User: The target is a type IV toxin-antitoxin system AbiEi family antitoxin domain-containing protein from Gammaproteobacteria.

Target sequence: MNDKIASLVDRGVLLPLKKGVYVLGSPWRQQPLCLPLIANNLYGPSCVSLEYALAWHGVIPEGVFTVTSVTSRRAKAYETSLGYYTYQHIPESLVLVGARMESVTEGKGHYLMAGPTKALCDKLLLTRNLRLASLTAMETFLEDDLRVDRAMLKNPEPEVVTQYLSAGHKVPLFRLLGQVLEQWS

Starting binder: VKIEDLNPGIIAVLEYLKKDSESPIKVTVERLPNSPFWFRVIIDVEGEEITIISRQNLEDIEKDTFIIN

Predicted structure:
Amino acid sequence: MNDKIASLVDRGVLLPLKKGVYVLGSPWRQQPLCLPLIANNLYGPSCVSLEYALAWHGVIPEGVFTVTSVTSRRAKAYETSLGYYTYQHIPESLVLVGARMESVTEGKGHYLMAGPTKALCDKLLLTRNLRLASLTAMETFLEDDLRVDRAMLKNPEPEVVTQYLSAGHKVPLFRLLGQVLEQWS
Amino acid sequence: VKIEDLNPGIIAVLEYLKKDSESPIKVTVERLPNSPFWFRVIIDVEGEEITIISRQNLEDIEKDTFIIN
Repeated sequence: MNDKIASLVDRGVLLPLKKGVYVLGSPWRQQPLCLPLIANNLYGPSCVSLEYALAWHGVIPEGVFTVTSVTSRRAKAYETSLGYYTYQHIPESLVLVGARMESVTEGKGHYLMAGPTKALCDKLLLTRNLRLASLTAMETFLEDDLRVDRAMLKNPEPEVVTQYLSAGHKVPLFRLLGQVLEQWS
Repeated sequence: VKIEDLNPGIIAVLEYLKKDSESPIKVTVERLPNSPFWFRVIIDVEGEEITIISRQNLEDIEKDTFIIN
């Protein structure tokens, strides 16, 4: 079987994601791939978040090609024929907080993607050595360092920030985030 | 579930794997969570296993296993 699988990969019939896991290549696939759906199912439990989700919502201006996820499992990275998939550890209780069920194509499949507020919360949670002591400092970090477009955050999700606060990690940081997002709404 | 119920790309893979082989192929289809059309297609030949994440139109199937002899 291994020689036949290697032949199918060489011919582009199978595209490898990780050891023993593939998707069909074109034209055998017949439908477009959904990279976030693949991410949910490559390593779980997980939710697409961080830079990929921020870009997906238009909150940051960059094109993000790494599919970035958060997970309650140990951190992992896969270099695949479809690009890079990364998984960063966050506490289990937070993995689904602020997650949304998004459609691949209307009615044809769903995947977990962070809403904009969750994506920011996860980014702040995972940014090492971040110390911000004022609303102005938080605004500067969001707009200058992360390059957040505040116009894309007019519908904040304050219940999401409250749940991150309740988890007890980086409480002053999430307090500031909540205040900034309220001001920007 | 029968081989002919699967999408054509998966059928082509299975037919290629069966070519010049006397070993039976065990196929398991398993629906991905909250997905009407996306499945894991798990292919086992003599204890060696691969998974293909693929779109299928398999109504009312959460998980099923069949053998290709």

All structures and binding outcomes here come from computation, not from experiments.

The first trial is I50Q, in the binder's third strand, where isoleucine rests against target I5, G20 and Y22. What happens?

Advisor: The mutation is predicted to be harmless, and the starting design remains the reference. Glutamine lies against target M1, I5 and Y22 and hydrogen-bonds to Y22, perhaps making up for its lower hydrophobicity. Elsewhere, binder N34 loses its hydrogen bond to target H110.

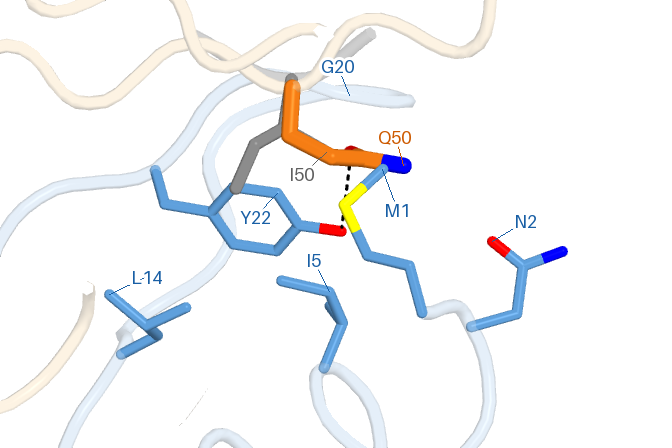
Close-up of I50Q near target M1, I5, G20 and Y22, with the old side chain gray, the new one orange and target residues blue. The close-ups each come from a single predicted structure, whose polar contacts are dashed; the discussion ignores those that don't recur across predictions.

User: In the binder's first helix, I10 contacts target L24. What does I10D do?

Advisor: It is predicted to be very damaging. The binder adopts a different pose, with no lasting target contact from aspartate. A charged group is probably a poor partner for leucine.

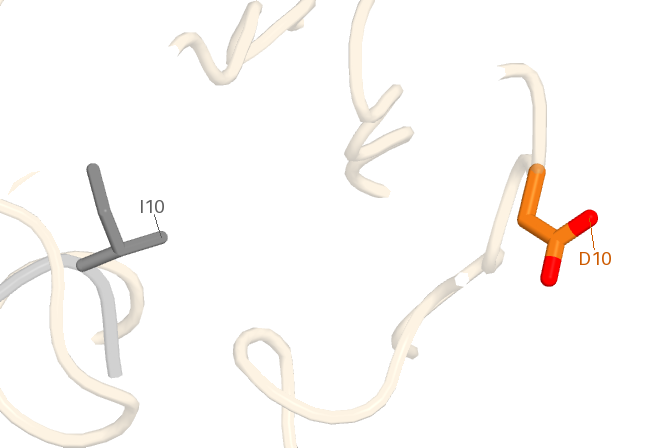
Close-up of I10D, with the old binder laid onto the new pose and no target residue near enough to draw.

User: And I52Y? This third-strand isoleucine sits against target L14, Y22 and V23.

Advisor: Predicted binding is greatly reduced. No reliable pose emerges, so the new contacts are unknown. Tyrosine may be too bulky or polar for this hydrophobic patch.

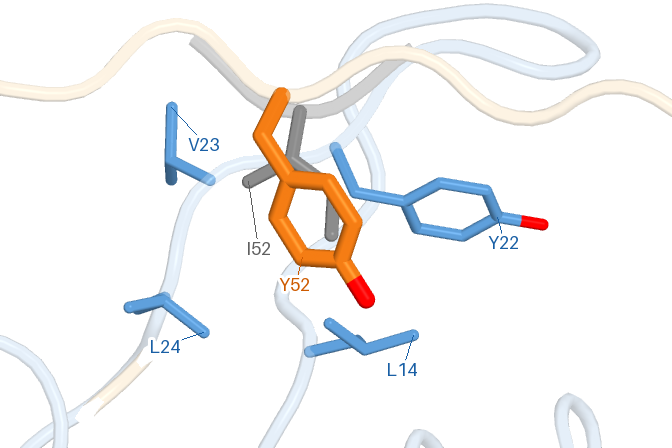
Close-up of I52Y with target L14, Y22, V23 and L24.

User: Binder L32, in a loop, touches target N41. How does L32F fare?

Advisor: The variant is expected to be a weaker binder. Phenylalanine reaches target L37 as well as N41, while binder N34 loses its hydrogen bond to target H110. That bond disappears harmlessly with I50Q, so the contacts leave this result unexplained.

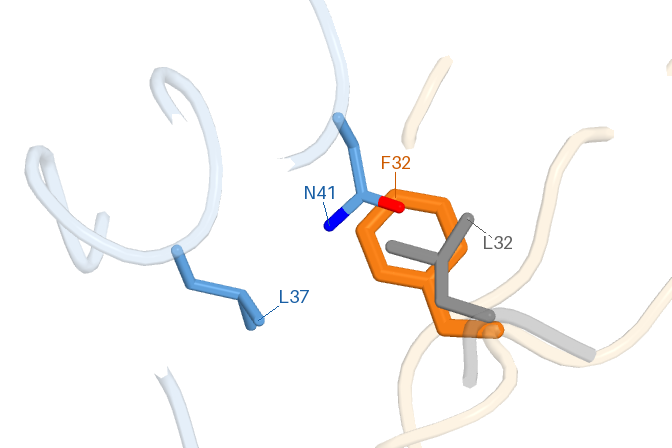
Close-up of L32F with target L37 and N41.

User: What about R55Y, where the binder's third strand meets target Q31?

Advisor: This is computed to be favorable and becomes the reference. Tyrosine keeps the Q31 contact, although binder I53 leaves target V21. A neutral, flat ring may suit the glutamine better than a flexible, charged chain.

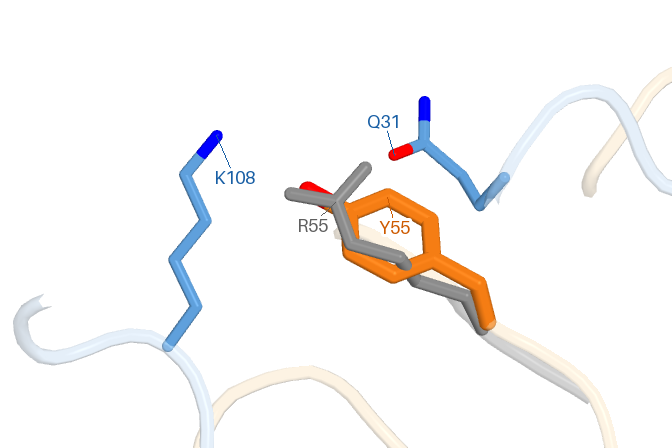
Close-up of R55Y with target Q31 and K108.

User: Next come N34F and E48V together. The binder's loop residue N34 touches target M101 and hydrogen-bonds through its backbone to H110, while third-strand E48 grazes target M1 and N2. What is the outcome?

Advisor: The pair is predicted to be helpful, and the new reference carries both alongside R55Y. F34 keeps the asparagine's contacts, and V48 settles against target M1. Binder E46 also reaches M1, and binder S35 gains a hydrogen bond to the target's H110 backbone, while some contacts with target K4, I5 and L8 fade. Nonpolar side chains plausibly suit the methionines, but neither mutation can be credited alone.

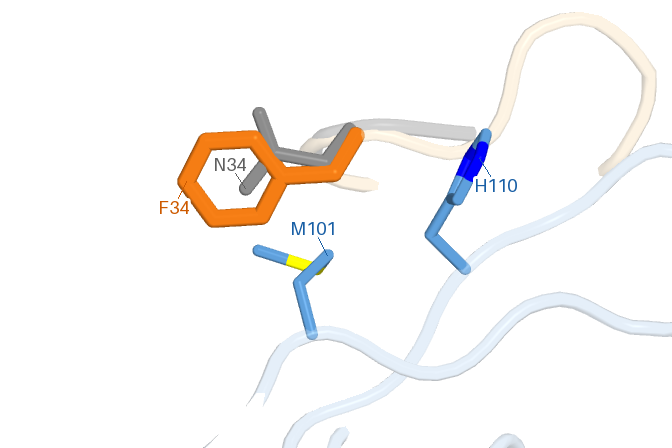
Close-up of N34F with target M101 and H110.

User: E49, in the binder's third strand, has no consistent target contact. Does E49R matter?

Advisor: Predicted binding is unchanged, so the reference stays. Arginine only brushes target G20, suggesting that the charge here matters little.

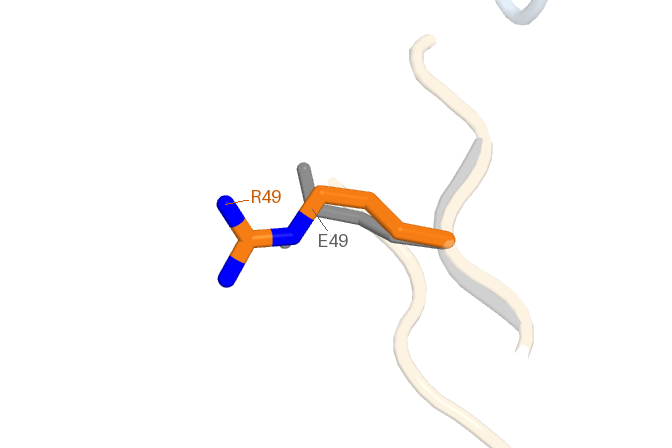
Close-up of E49R, with no target residue near enough to draw.

User: What about L17A with I52E? The binder's helical L17 touches target M1 and makes a backbone hydrogen bond to K4, while I52 lies against target L14, Y22, V23 and L24.

Advisor: Together they are predicted to be very harmful. Alanine retains both interactions. Glutamate touches target L24 and hydrogen-bonds to its backbone but loses L14, Y22 and V23. Placing a charge on that hydrophobic patch is the likelier cause, though L17A may contribute.

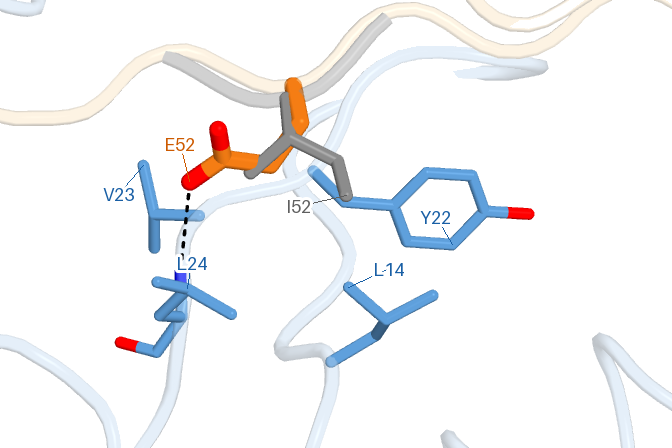
Close-up of I52E with target L14, Y22, V23 and L24.

User: Now L32F is paired with E46F. In the reference, these binder loop residues touch target N41 and M1, respectively. How does that go?

Advisor: The combination is computed to be unfavorable. F32 again meets target L37 and N41, while F46 makes no stable contact. The hydrogen bond from binder S35 to target H110 also disappears. L32F could account for the decline, leaving the effect of E46F uncertain.

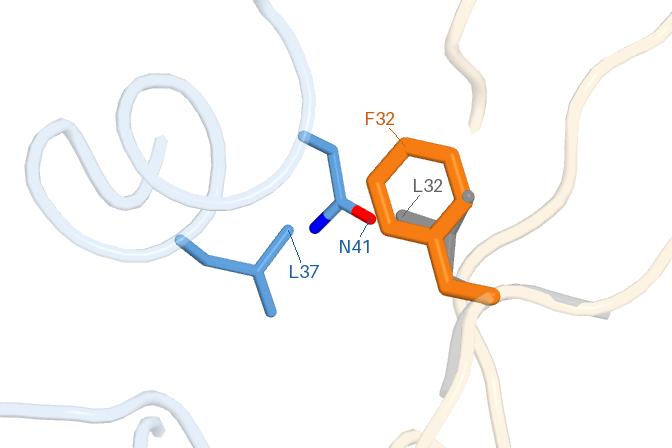
Close-up of L32F with target L37 and N41.

User: The binder's loop residue S35 hydrogen-bonds to the backbone of target H110. What does S35N do?

Advisor: It is predicted to be tolerated, without replacing the reference. Asparagine preserves the bond and rests against target G109 and H110. Either small polar residue seems to serve.

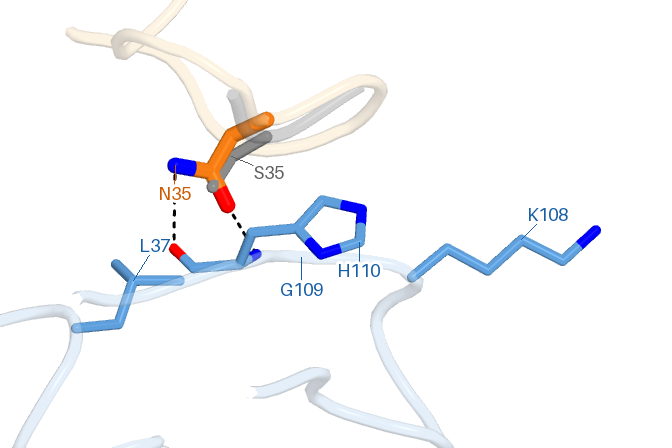
Close-up of S35N with target L37, K108, G109 and H110.

User: What if binder I10, against target L24, takes the mutation I10L?

Advisor: Predicted binding stays about the same, and I10 is kept. Leucine makes only glancing contact with target L24. Set beside I10D, this suggests that nonpolar character matters more than exact shape.

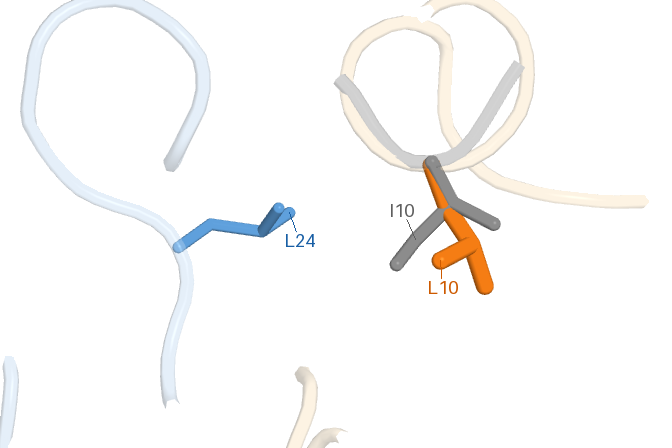
Close-up of I10L with target L24.

User: And L32Q, at the binder leucine touching target N41?

Advisor: Predicted binding is reduced. Glutamine still touches N41, but nearby contacts shift: binder F34 loses its hydrogen bond to target H110 and reaches L112, while binder P36 leaves target K108. Leucine may help position this loop.

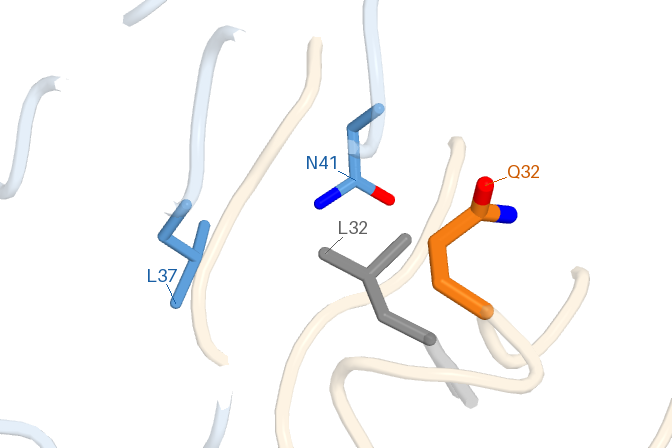
Close-up of L32Q with target L37 and N41.

User: How does L32F alone do in the current reference, where leucine still contacts target N41?

Advisor: This variant is expected to be a much weaker binder. The ring again touches target L37 and N41, while binder P36 loses target K108 and binder W38 loses target L33. New hydrogen bonds to the target's K108 and H110 backbone apparently do not compensate. The loop may need leucine's particular size and shape, though the size of this drop is unexplained.

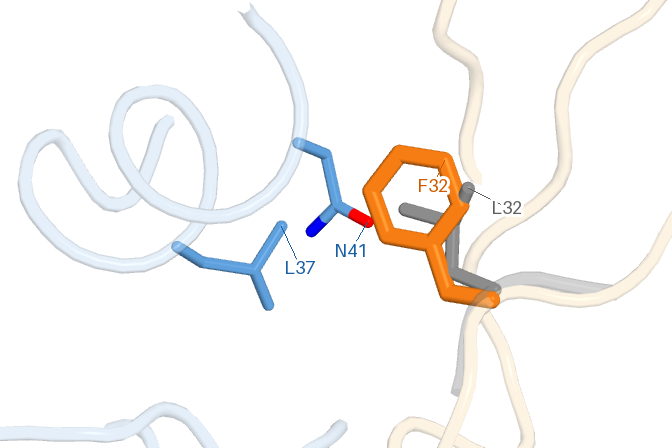
Close-up of L32F with target L37 and N41.

User: In the binder's second strand, R40 hydrogen-bonds to the backbone of target N41. What happens with R40E?

Advisor: The mutation is predicted to be damaging. Glutamate makes no persistent target contact. Arginine probably donates its hydrogen bond to a backbone carbonyl, which a shorter, negatively charged side chain cannot do.

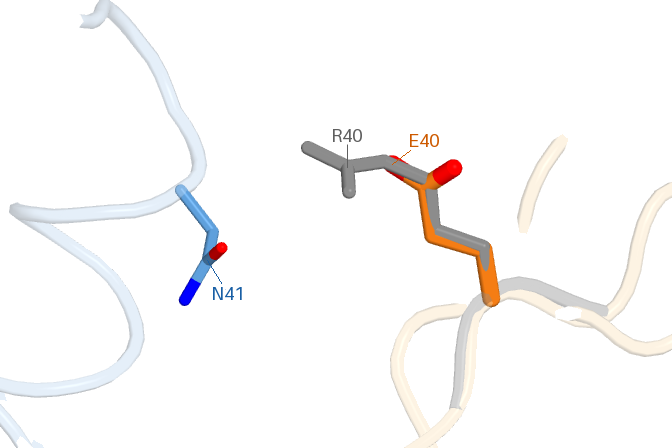
Close-up of R40E with target N41.

User: What about P8M with V13A, in the binder's first helix? P8 touches target Q30, and binder V13 lightly contacts target L8, V13, L14 and L24.

Advisor: The pair is predicted to be harmless, and the reference stands. Methionine skims target Q30, and alanine skims target L8. Binder Y16, L17 and I53 gain contacts with target S7, K4 and V21, respectively. Both mutated positions may be peripheral, although their effects could cancel.

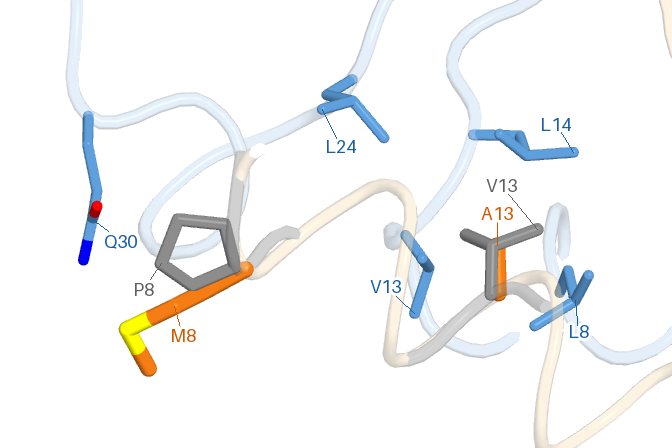
Close-up of V13A and P8M with target L8, V13, L14, L24 and Q30.

User: Which design is best overall?

Advisor: The one carrying N34F, E48V and R55Y. It is expected to be a much stronger binder than the start, and its interface is predicted with confidence.

Final binder: VKIEDLNPGIIAVLEYLKKDSESPIKVTVERLPFSPFWFRVIIDVEGVEITIISYQNLEDIEKDTFIIN

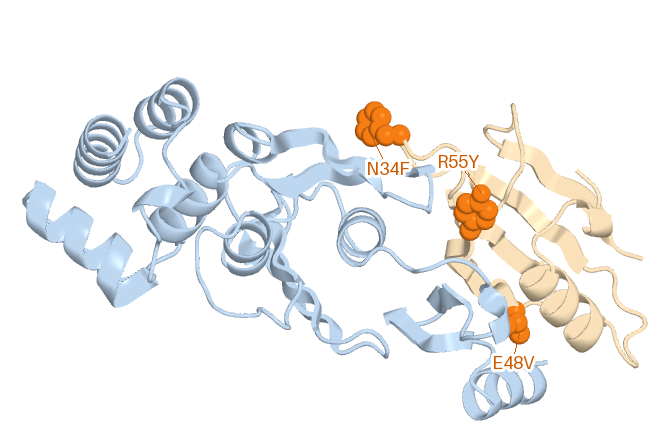
The whole final complex, with the target pale blue, the binder pale orange and side chains that differ from the start as orange spheres.

User: What does this target want from a binder?

Advisor: The predictions favor a strand that pairs with the target's backbone, here through binder T51 and I53 bonding to target G20 and Y22. Alongside it, they favor isoleucine at binder position 52 against target L14, Y22, V23 and L24, and isoleucine or leucine at position 10 near target L24.

They also favor binder L32 and R40 beside target N41, Y55 against target Q31, and the nonpolar pair F34 and V48 against target M101 and M1. Binder position 35 accepts serine or asparagine for bonding to target H110. Positions 49 and 50 tolerate the polar replacements tried, and 8 and 13 tolerate a joint change.

The predictions argue against aspartate at binder position 10, phenylalanine or glutamine at 32, glutamate at 40, and tyrosine or probably glutamate at 52.